# Tuning a minibinder against a BPSL0067 family protein

The target is a BPSL0067 family protein from Alphaproteobacteria, possibly a single domain of it: MPASSITRAALMVCALSCCLATQAMASQTFRAVYPEKLVGRVVANGQCVRFIQTVTSAPLTADWRAGAQVRGNHSIPPGTVIATFEADGTYTSRPGNHAAIYLSQTAEGIWVYDQWRGQPVHKRLIRFQATRGSAGDSKSNDGNLFRVVVSDPSIEVADSGQE

The starting binder has 68 residues: VSDEDDEDEPDYSPPAVALHEEYRREVREYVRRFDATSSPEEKDRIFESAARFADEFVRRRREIRRAR

The predicted pose of the binder on its target:
Amino acid sequence: MPASSITRAALMVCALSCCLATQAMASQTFRAVYPEKLVGRVVANGQCVRFIQTVTSAPLTADWRAGAQVRGNHSIPPGTVIATFEADGTYTSRPGNHAAIYLSQTAEGIWVYDQWRGQPVHKRLIRFQATRGSAGDSKSNDGNLFRVVVSDPSIEVADSGQE
Amino acid sequence: VSDEDDEDEPDYSPPAVALHEEYRREVREYVRRFDATSSPEEKDRIFESAARFADEFVRRRREIRRAR
């Protein structure tokens, strides 16, 4: 008799849980395996995103979404793609956003591999507090603004498989 | 450090999109093969193959941009 009620409740809870869990748990992250072997090289055109897209399977940036905050998250595997984002959690090509390969973190900041125009792939510390002369007006120099890059696999599958 | 993302705009030309999707499929396969072996020597061979493929991808992408 109440089997339909249990089925509807299970479907509604499952649908809500799947939507929330799929967005939170099924969101994909991206990794580089040996980023240290690239230090000193200019990858692609030398831009930060082009380095990421060359050494990982990260999609075009329109599909990037802000994931977990990096600061204080010691569960992030080395090689994970991290970036800064707009307030709505999207990544834009506007000046000031940055992407890097996560290595580790300390109380001082986040150790990464990255590159930008004029600076080949290198290891650097992105501090949690602005250093003198590198004021916090640039997102790329504020470790508090970095989040794990994720994408929604249902969007990716729909785009590639729907013809 | 600013303005490095202004050349970050996707190249939506059909050849560039097709090349990027081909490359993403290949990278996912290299990662799968890398994770499937416990041999350090095989992992190094897979990385070296992936690195050569990445250099070719960069070259092909540059050629597409010049043709635009």
């Amino acid at each position: 008799m109440p089997a339909s009620s249990i089925t509807r409740a299970a479907l509604m809870v499952c649908a809500l849980s799947c939507c929330l869990a799929t967005q939170a748990m099924a969101s994909q992250t991206f990794r580089a395996v040996y980023p240290e072997k690239l230090v000193g090289r200019v990858v692609a055109n030398g831009q930060c995103v082009r380095f990421i897209q060359t050494v990982t399977s990260a999609p075009l940036t329109a599909d990037w979404r802000a994931g977990a905050q990096v600061r204080g998250n010691h569960s992030i595997p080395p090689g994970t793609v991290i970036a800064t984002f707009e307030a709505d959690g999207t990544y834009t090509s506007r000046p000031g956003n940055h992407a890097a390969i996560y290595l580790s973190q300390t109380a001082e900041g986040i150790w990464v591999y990255d590159q930008w125009r004029g600076q080949p792939v290198h290891k650097r510390l992105i501090r949690f507090q602005a250093t003198r002369g590198s004021a916090g007006d640039s997102k790329s120099n504020d470790g508090n603004l970095f989040r794990v890059v994720v994408s929604d696999p249902s969007i990716e599958v729909a785009d590639s498989g729907q013809e | 450090v600013s303005d490095e993302d202004d050349e970050d705009e996707p190249d939506y030309s059909p050849p560039a999109v097709a090349l990027h999707e081909e490359y993403r499929r290949e990278v996912r396969e290299y990662v799968r093969r890398f994770d499937a072996t416990s041999s350090p020597e095989e992992k190094d061979r897979i990385f070296e193959s992936a690195a050569r493929f990445a250099d070719e991808f960069v070259r092909r992408r540059r050629e597409i941009r010049r043709a635009r």

The site on the target includes a stretch from A44 to A62, a neighboring run from Q28 to L38, and the acidic E156 and D159. The binder offers a leading loop and two helices, and begins without a reliable pose.

Every structure and binding effect here is computed, not measured. Each step makes substitutions in the reference, the best design so far.

## E21N

What does trading an acid for an amide do in helix 1? Binder E21 has no contacts we can trust, since the starting pose is uncertain.

Predicted affinity rises sharply, and this design becomes the reference. N21 only grazes target E156, so new contacts hardly explain the gain. Removing a negative charge near an acidic patch may relieve repulsion.

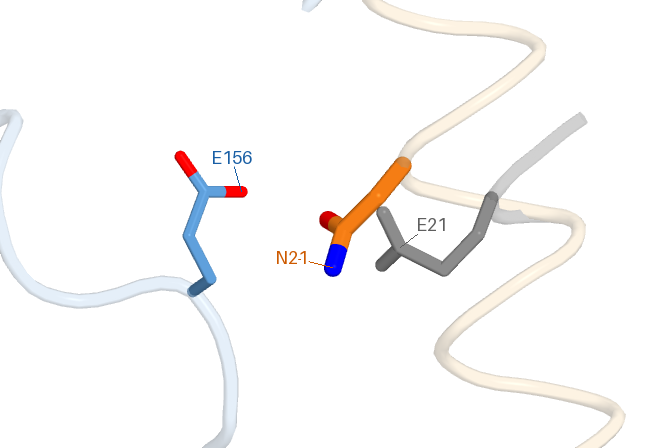
Binder E21N beside target E156, with the old side chain gray, the new one orange and target residues blue. Only one of the repeated predictions is pictured each time, with dashes for its possible hydrogen bonds; some don't hold up in repeat predictions, and the text doesn't count them.

## E4D and Y23H

How do a shorter acid and a smaller ring fare together? Binder E4, in the loop, has no stable contact. Y23, in helix 1, rests on target T54 and hydrogen bonds to its backbone.

The pair comes out ahead in the prediction, and both substitutions are kept. D4 lies against target N45, while H23 hydrogen bonds to the backbone of both Q53 and T54. Histidine's compact polar ring may suit that backbone, though either change could supply the gain.

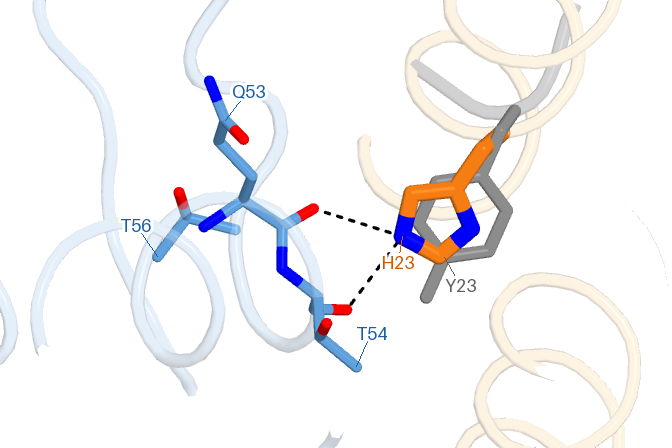
Binder Y23H with target Q53, T54 and T56.

## H23F and K43F

What happens with phenylalanine in each helix? Binder H23 holds those two backbone hydrogen bonds, and K43, in helix 2, leans on target Y34.

Predicted affinity is far lower, and the pose becomes unreliable. Phenylalanine cannot make the side-chain hydrogen bonds that histidine and tyrosine offer at 23. That is a plausible cause, but K43F may contribute.

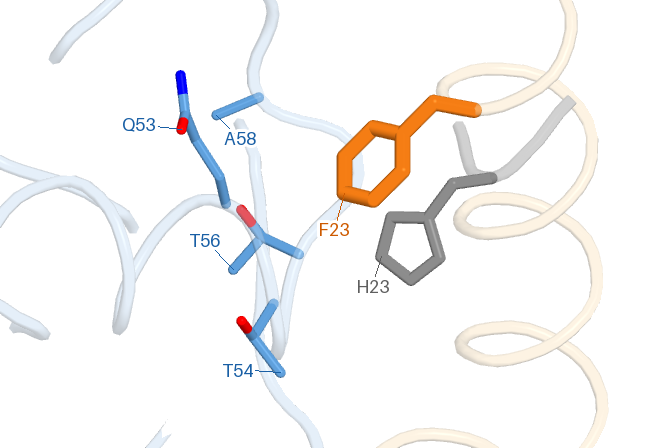
Binder H23F with target Q53, T54, T56 and A58.

## R62L

Does swapping a charge for a hydrophobic group matter here? Binder R62, in helix 2, has no lasting contact with the target.

The design ranks about level, so the reference stays. L62 makes no lasting contact either, which probably explains the indifference.

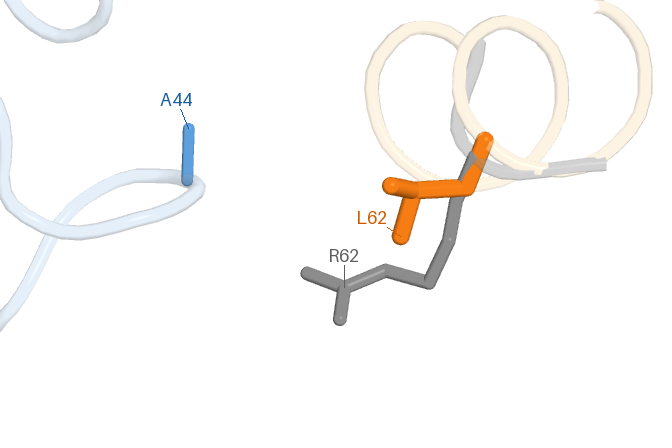
Binder R62L with target A44.

## N21M and A54T

How does the interface respond to two larger side chains? Binder N21 has no stable contact in this reference, and A54, in helix 2, just brushes target T54.

Predicted affinity falls steeply. M21 meets target D159 and S160, and the binder's new threonine touches target T54 and hydrogen bonds to its backbone. But the pose shifts, pulling binder Y12 off target A62 and binder H20 off Q53. The new contacts may come at the expense of better ones. Methionine is uncharged too, so neutrality at 21 alone guarantees nothing.

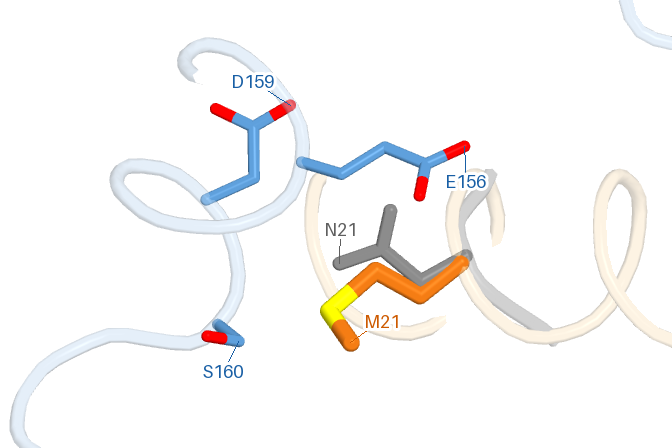
Binder N21M with target E156, D159 and S160, the old binder overlaid on the new pose.

## F34I and K43F

What if the aromatic ring near target Y34 comes from the other helix? Binder F34, in helix 1, sits against target V33 and Y34, while K43 touches Y34 from helix 2.

This version comes out far behind in the prediction. I34 and F43 keep the same partners, so the contacts do not explain the drop. K43F has now appeared in two large losses, though never alone.

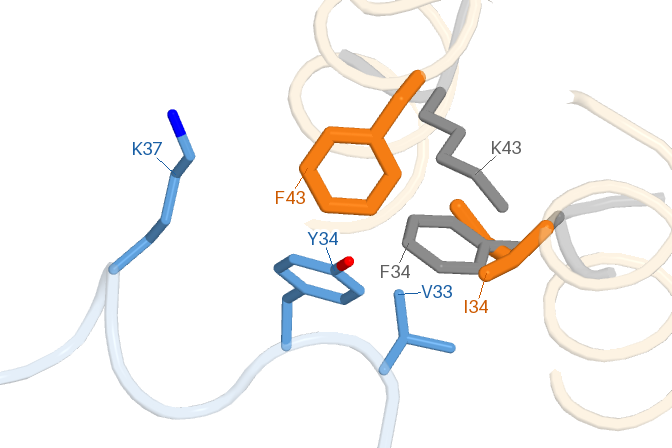
Binder F34I and K43F with target V33, Y34 and K37.

## R24Q and F57M

What do glutamine and methionine make of these positions? Binder R24, in helix 1, hydrogen bonds to the backbone of target S57, lies against S57, P59 and E156, and forms a salt bridge with E156. Binder F57, in helix 2, skims target Q53 and T54.

The design ranks much lower and has no trustworthy pose. Glutamine lacks arginine's reach and charge, a likely cost, although F57M could also disturb the fit.

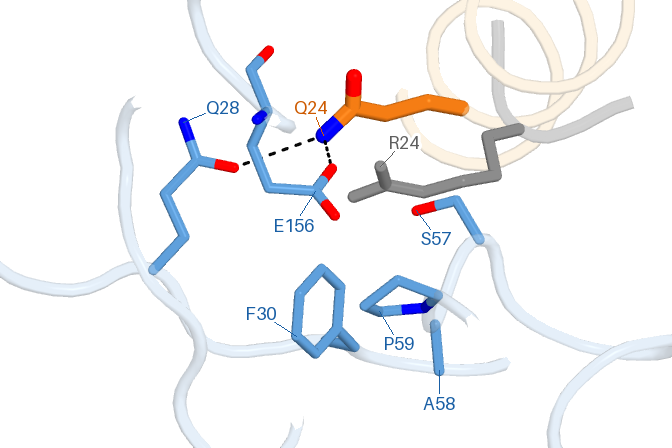
Binder R24Q with target Q28, F30, S57, A58, P59 and E156.

## R24K and A54T

Can lysine stand in for arginine, alongside a threonine in helix 2? Binder R24 links target S57, P59 and E156, and A54 is in faint contact with target T54.

Predicted affinity is much lower. K24 keeps the salt bridge but loses the backbone hydrogen bond and P59, suggesting that arginine's broad guanidinium group offers more than charge. The new threonine only grazes target T54 and V55.

The pose shifts: binder V31 reaches target R31, but binder Y12 leaves L60 and A62, and H20 leaves Q53. That echoes the earlier A54T design, so the threonine is also suspect.

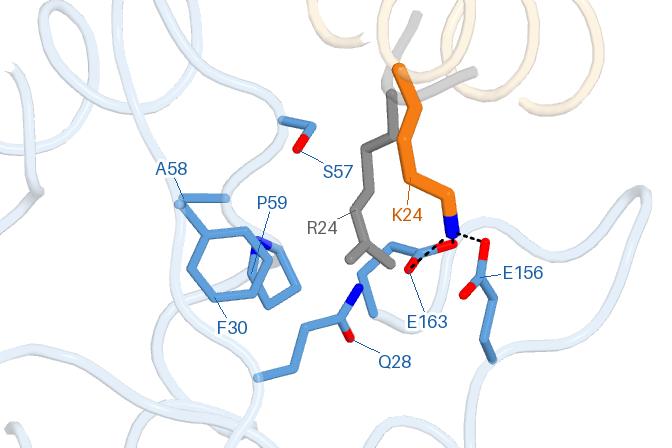
Binder R24K with target Q28, F30, S57, A58, P59, E156 and E163.

## R24L and V58T

What if one position turns hydrophobic and another polar? Binder R24 has its salt bridge and backbone hydrogen bond, while V58, in helix 2, nestles against target A44.

Predicted affinity falls a long way, and no dependable pose remains. Leucine can make neither polar interaction, and threonine brings a hydroxyl to a nonpolar contact. All three R24 replacements point toward arginine, although each had a companion substitution.

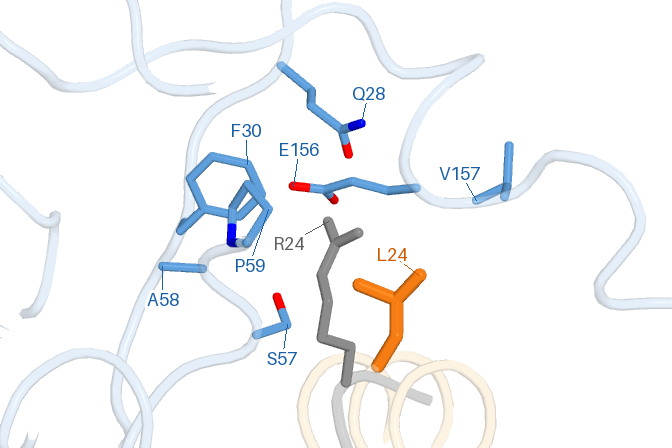
Binder R24L with target Q28, F30, S57, A58, P59, E156 and V157.

## F47M and R61E

How does helix 2 take a flexible side chain and a charge reversal? Binder F47 lies across target Y34, K37 and L38. Binder R61 rests on target R50 despite their like charges.

The pair ranks far lower. E61 does form a salt bridge with R50, and the shifted pose adds others, from binder R24 to target D159 and binder E48 to target K37. However, M47 trades L38 for E36. Binder F34 and K43 both lose target Y34, although binder A50 now touches it. Extra salt bridges apparently cannot make up for the rearranged packing.

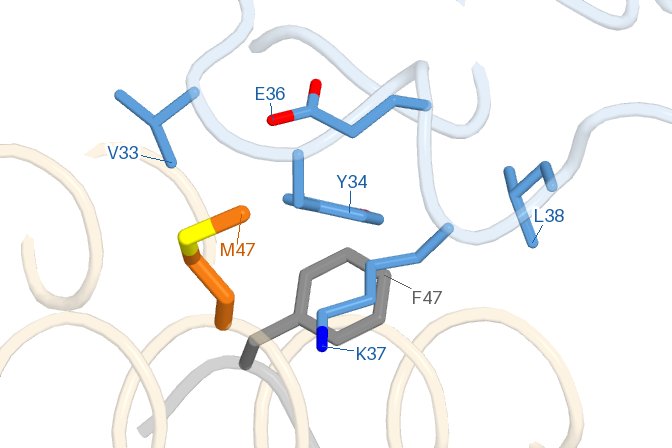
Binder F47M with target V33, Y34, E36, K37 and L38.

## D44E

Does the length of this acid matter? Binder D44, in helix 2, forms a salt bridge with target K37.

Predicted affinity is essentially unchanged, and D44 stays. E44 makes the same bridge, probably because the flexible lysine can meet either acid.

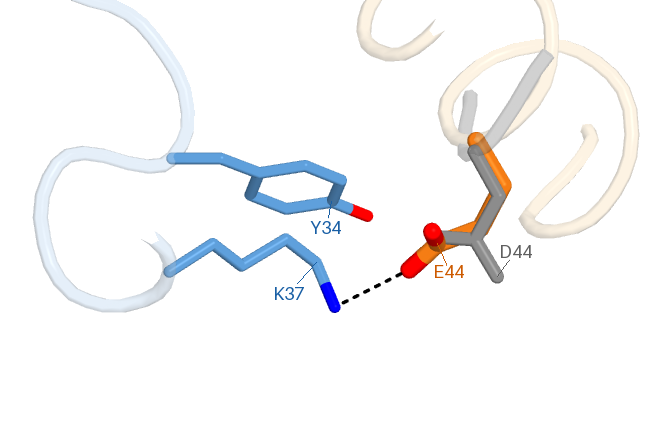
Binder D44E with target Y34 and K37.

## E7D and A51M

What comes of shortening a loop residue and enlarging one in helix 2? Binder E7 lightly touches target Q47 and S93, and A51 has no consistent contact.

Predicted affinity is higher, and both substitutions enter the reference. D7 hydrogen bonds through its backbone to target R50, and M51 just reaches L38. Binder R65 also no longer sits near the like-charged R50. A better-seated loop or extra hydrophobic contact could be responsible, and this step cannot separate them.

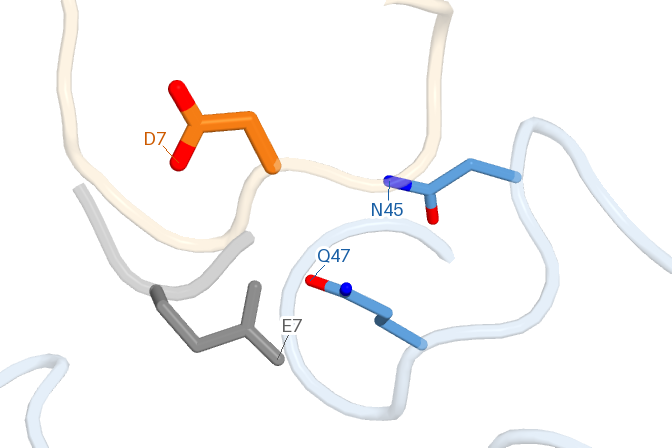
Binder E7D with target N45 and Q47, the old binder overlaid on the new pose.

## D7L and F47D

What if an acidic position and a hydrophobic one exchange character? Binder D7 has its backbone bond to target R50, and F47 covers target Y34, K37 and L38.

The design lands far behind in the prediction. L7 has no stable contact, and D47 retains only K37. Binder E48 and M51 gain K37, and V31 moves from target V33 to R31, but Y12 loses its backbone bond to A62 and K43 loses Y34. As with methionine at 47, giving up the broad ring may be costly, though D7L could share the blame.

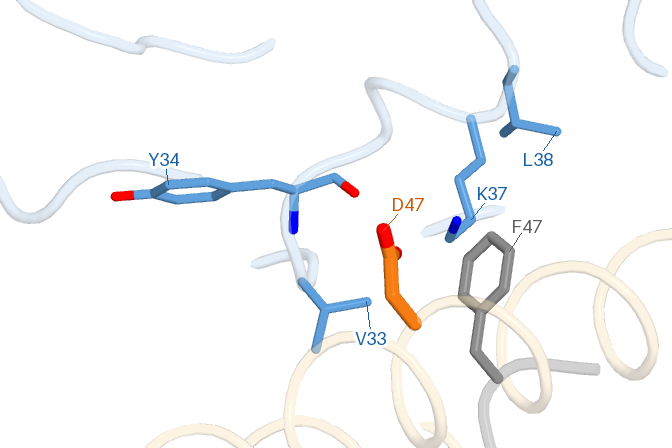
Binder F47D with target V33, Y34, K37 and L38.

## D3N and R68Q

Do the charges near the chain ends count? Neither binder D3 nor R68 holds a steady contact with the target.

Predicted affinity hardly moves, and neither substitution is kept. N3 brushes target S140, Q68 stays free, and binder D7 gains a salt bridge with target R117. Both ends are probably too loosely engaged to matter much.

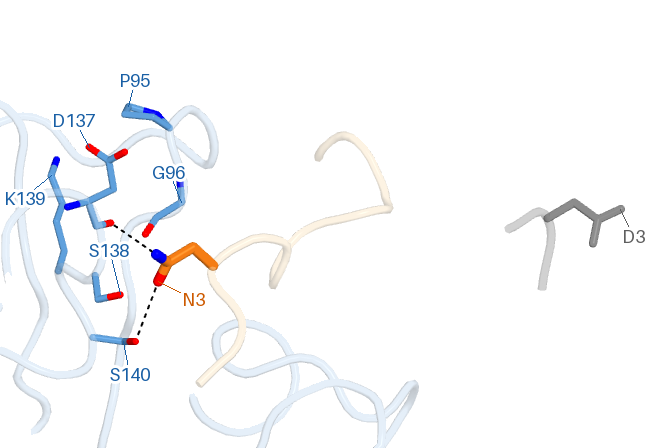
Binder D3N with target P95, G96, D137, S138, K139 and S140, the old binder overlaid on the new pose.

## D8S and P40R

How do a serine in the loop and an arginine in helix 2 fare? Binder D8 lies against target Q47 and hydrogen bonds to it through its own backbone. P40 has no regular partner.

The design ties with the reference, which stays. S8 grazes target S93, and R40 grazes Y34, which binder K43 leaves. Binder D5 now engages target R50 through a salt bridge and a backbone bond, and D6 hydrogen bonds to Q47. Neighboring acids seem able to cover for D8.

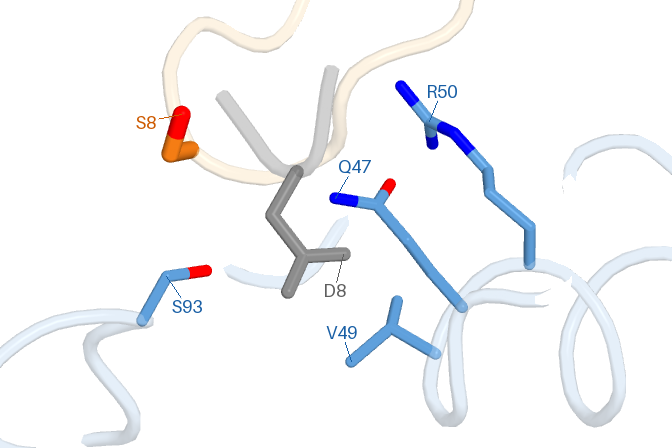
Binder D8S with target Q47, V49, R50 and S93.

## F34W and D44V

What do a bigger ring and one less acid do? Binder F34 touches target V33 and Y34, and D44 pairs with target K37.

The ranking is much the same, so the reference is retained. W34 keeps only V33, V44 has no steady contact, and binder K43 loses Y34, while M51 settles onto target L38. The K37 salt bridge may be dispensable, or that extra packing may offset its loss.

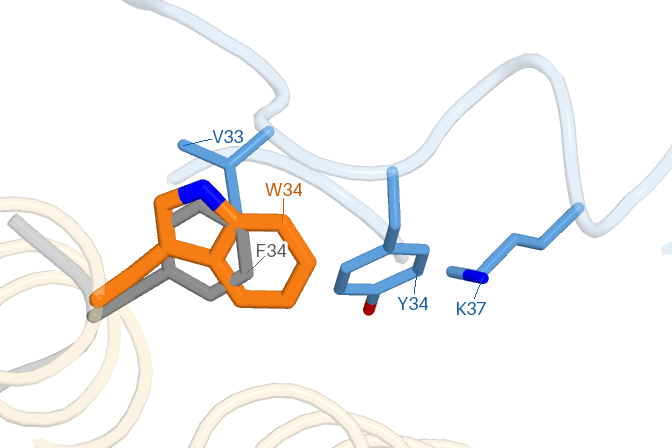
Binder F34W with target V33, Y34 and K37.

## R59A

What does trimming an arginine to alanine do? Binder R59, in helix 2, makes no persistent contact with the target.

Predicted affinity holds about steady, and R59 stays. A59 is likewise out of contact. Binder R65 returns near target R50, suggesting that this like-charge pairing costs little.

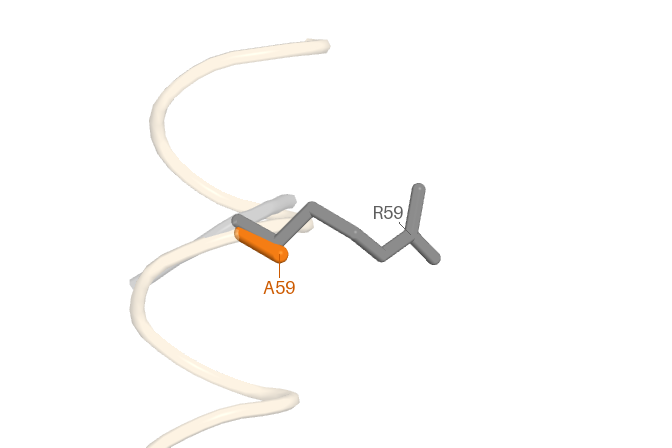
Binder R59A, with no target residue near enough to draw.

## What this target wants

The best design carries E4D, E7D, E21N, Y23H and A51M. It has a confident predicted interface and ranks far higher than the start: VSDDDDDDEPDYSPPAVALHNEHRREVREYVRRFDATSSPEEKDRIFESAMRFADEFVRRRREIRRAR

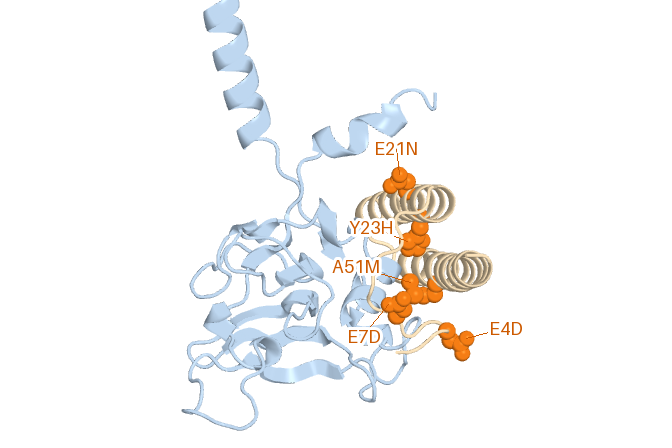
The final complex, with the target pale blue, the binder pale orange and side chains that differ from the start as orange spheres.

In helix 1, the predictions favor asparagine over glutamate at binder position 21, near target E156. They favor a hydrogen-bonding ring at 23, facing the Q53 and T54 backbone, and arginine at 24, linking S57 to E156. Binder Y12 and H20 cover target Q53 and A58 to A62, and designs that dislodged them ranked much lower.

The hydrophobic side of the modelled interface favors aromatic rings: binder F47 on target Y34, K37 and L38, and F34 or W34 by V33. Small A54 and nonpolar V58 look worth keeping. The acidic loop, binder D6 to E9, holds target Q47 and R50 mainly through its backbone. Binder positions 3, 44, 59, 62 and 68 appear tolerant.

The predictions argue against replacing R24 or F47, against phenylalanine at 23 or 43, and against threonine at 54, though all of these were tested only in pairs. They also warn against adding salt bridges or hydrogen bonds at the price of existing packing.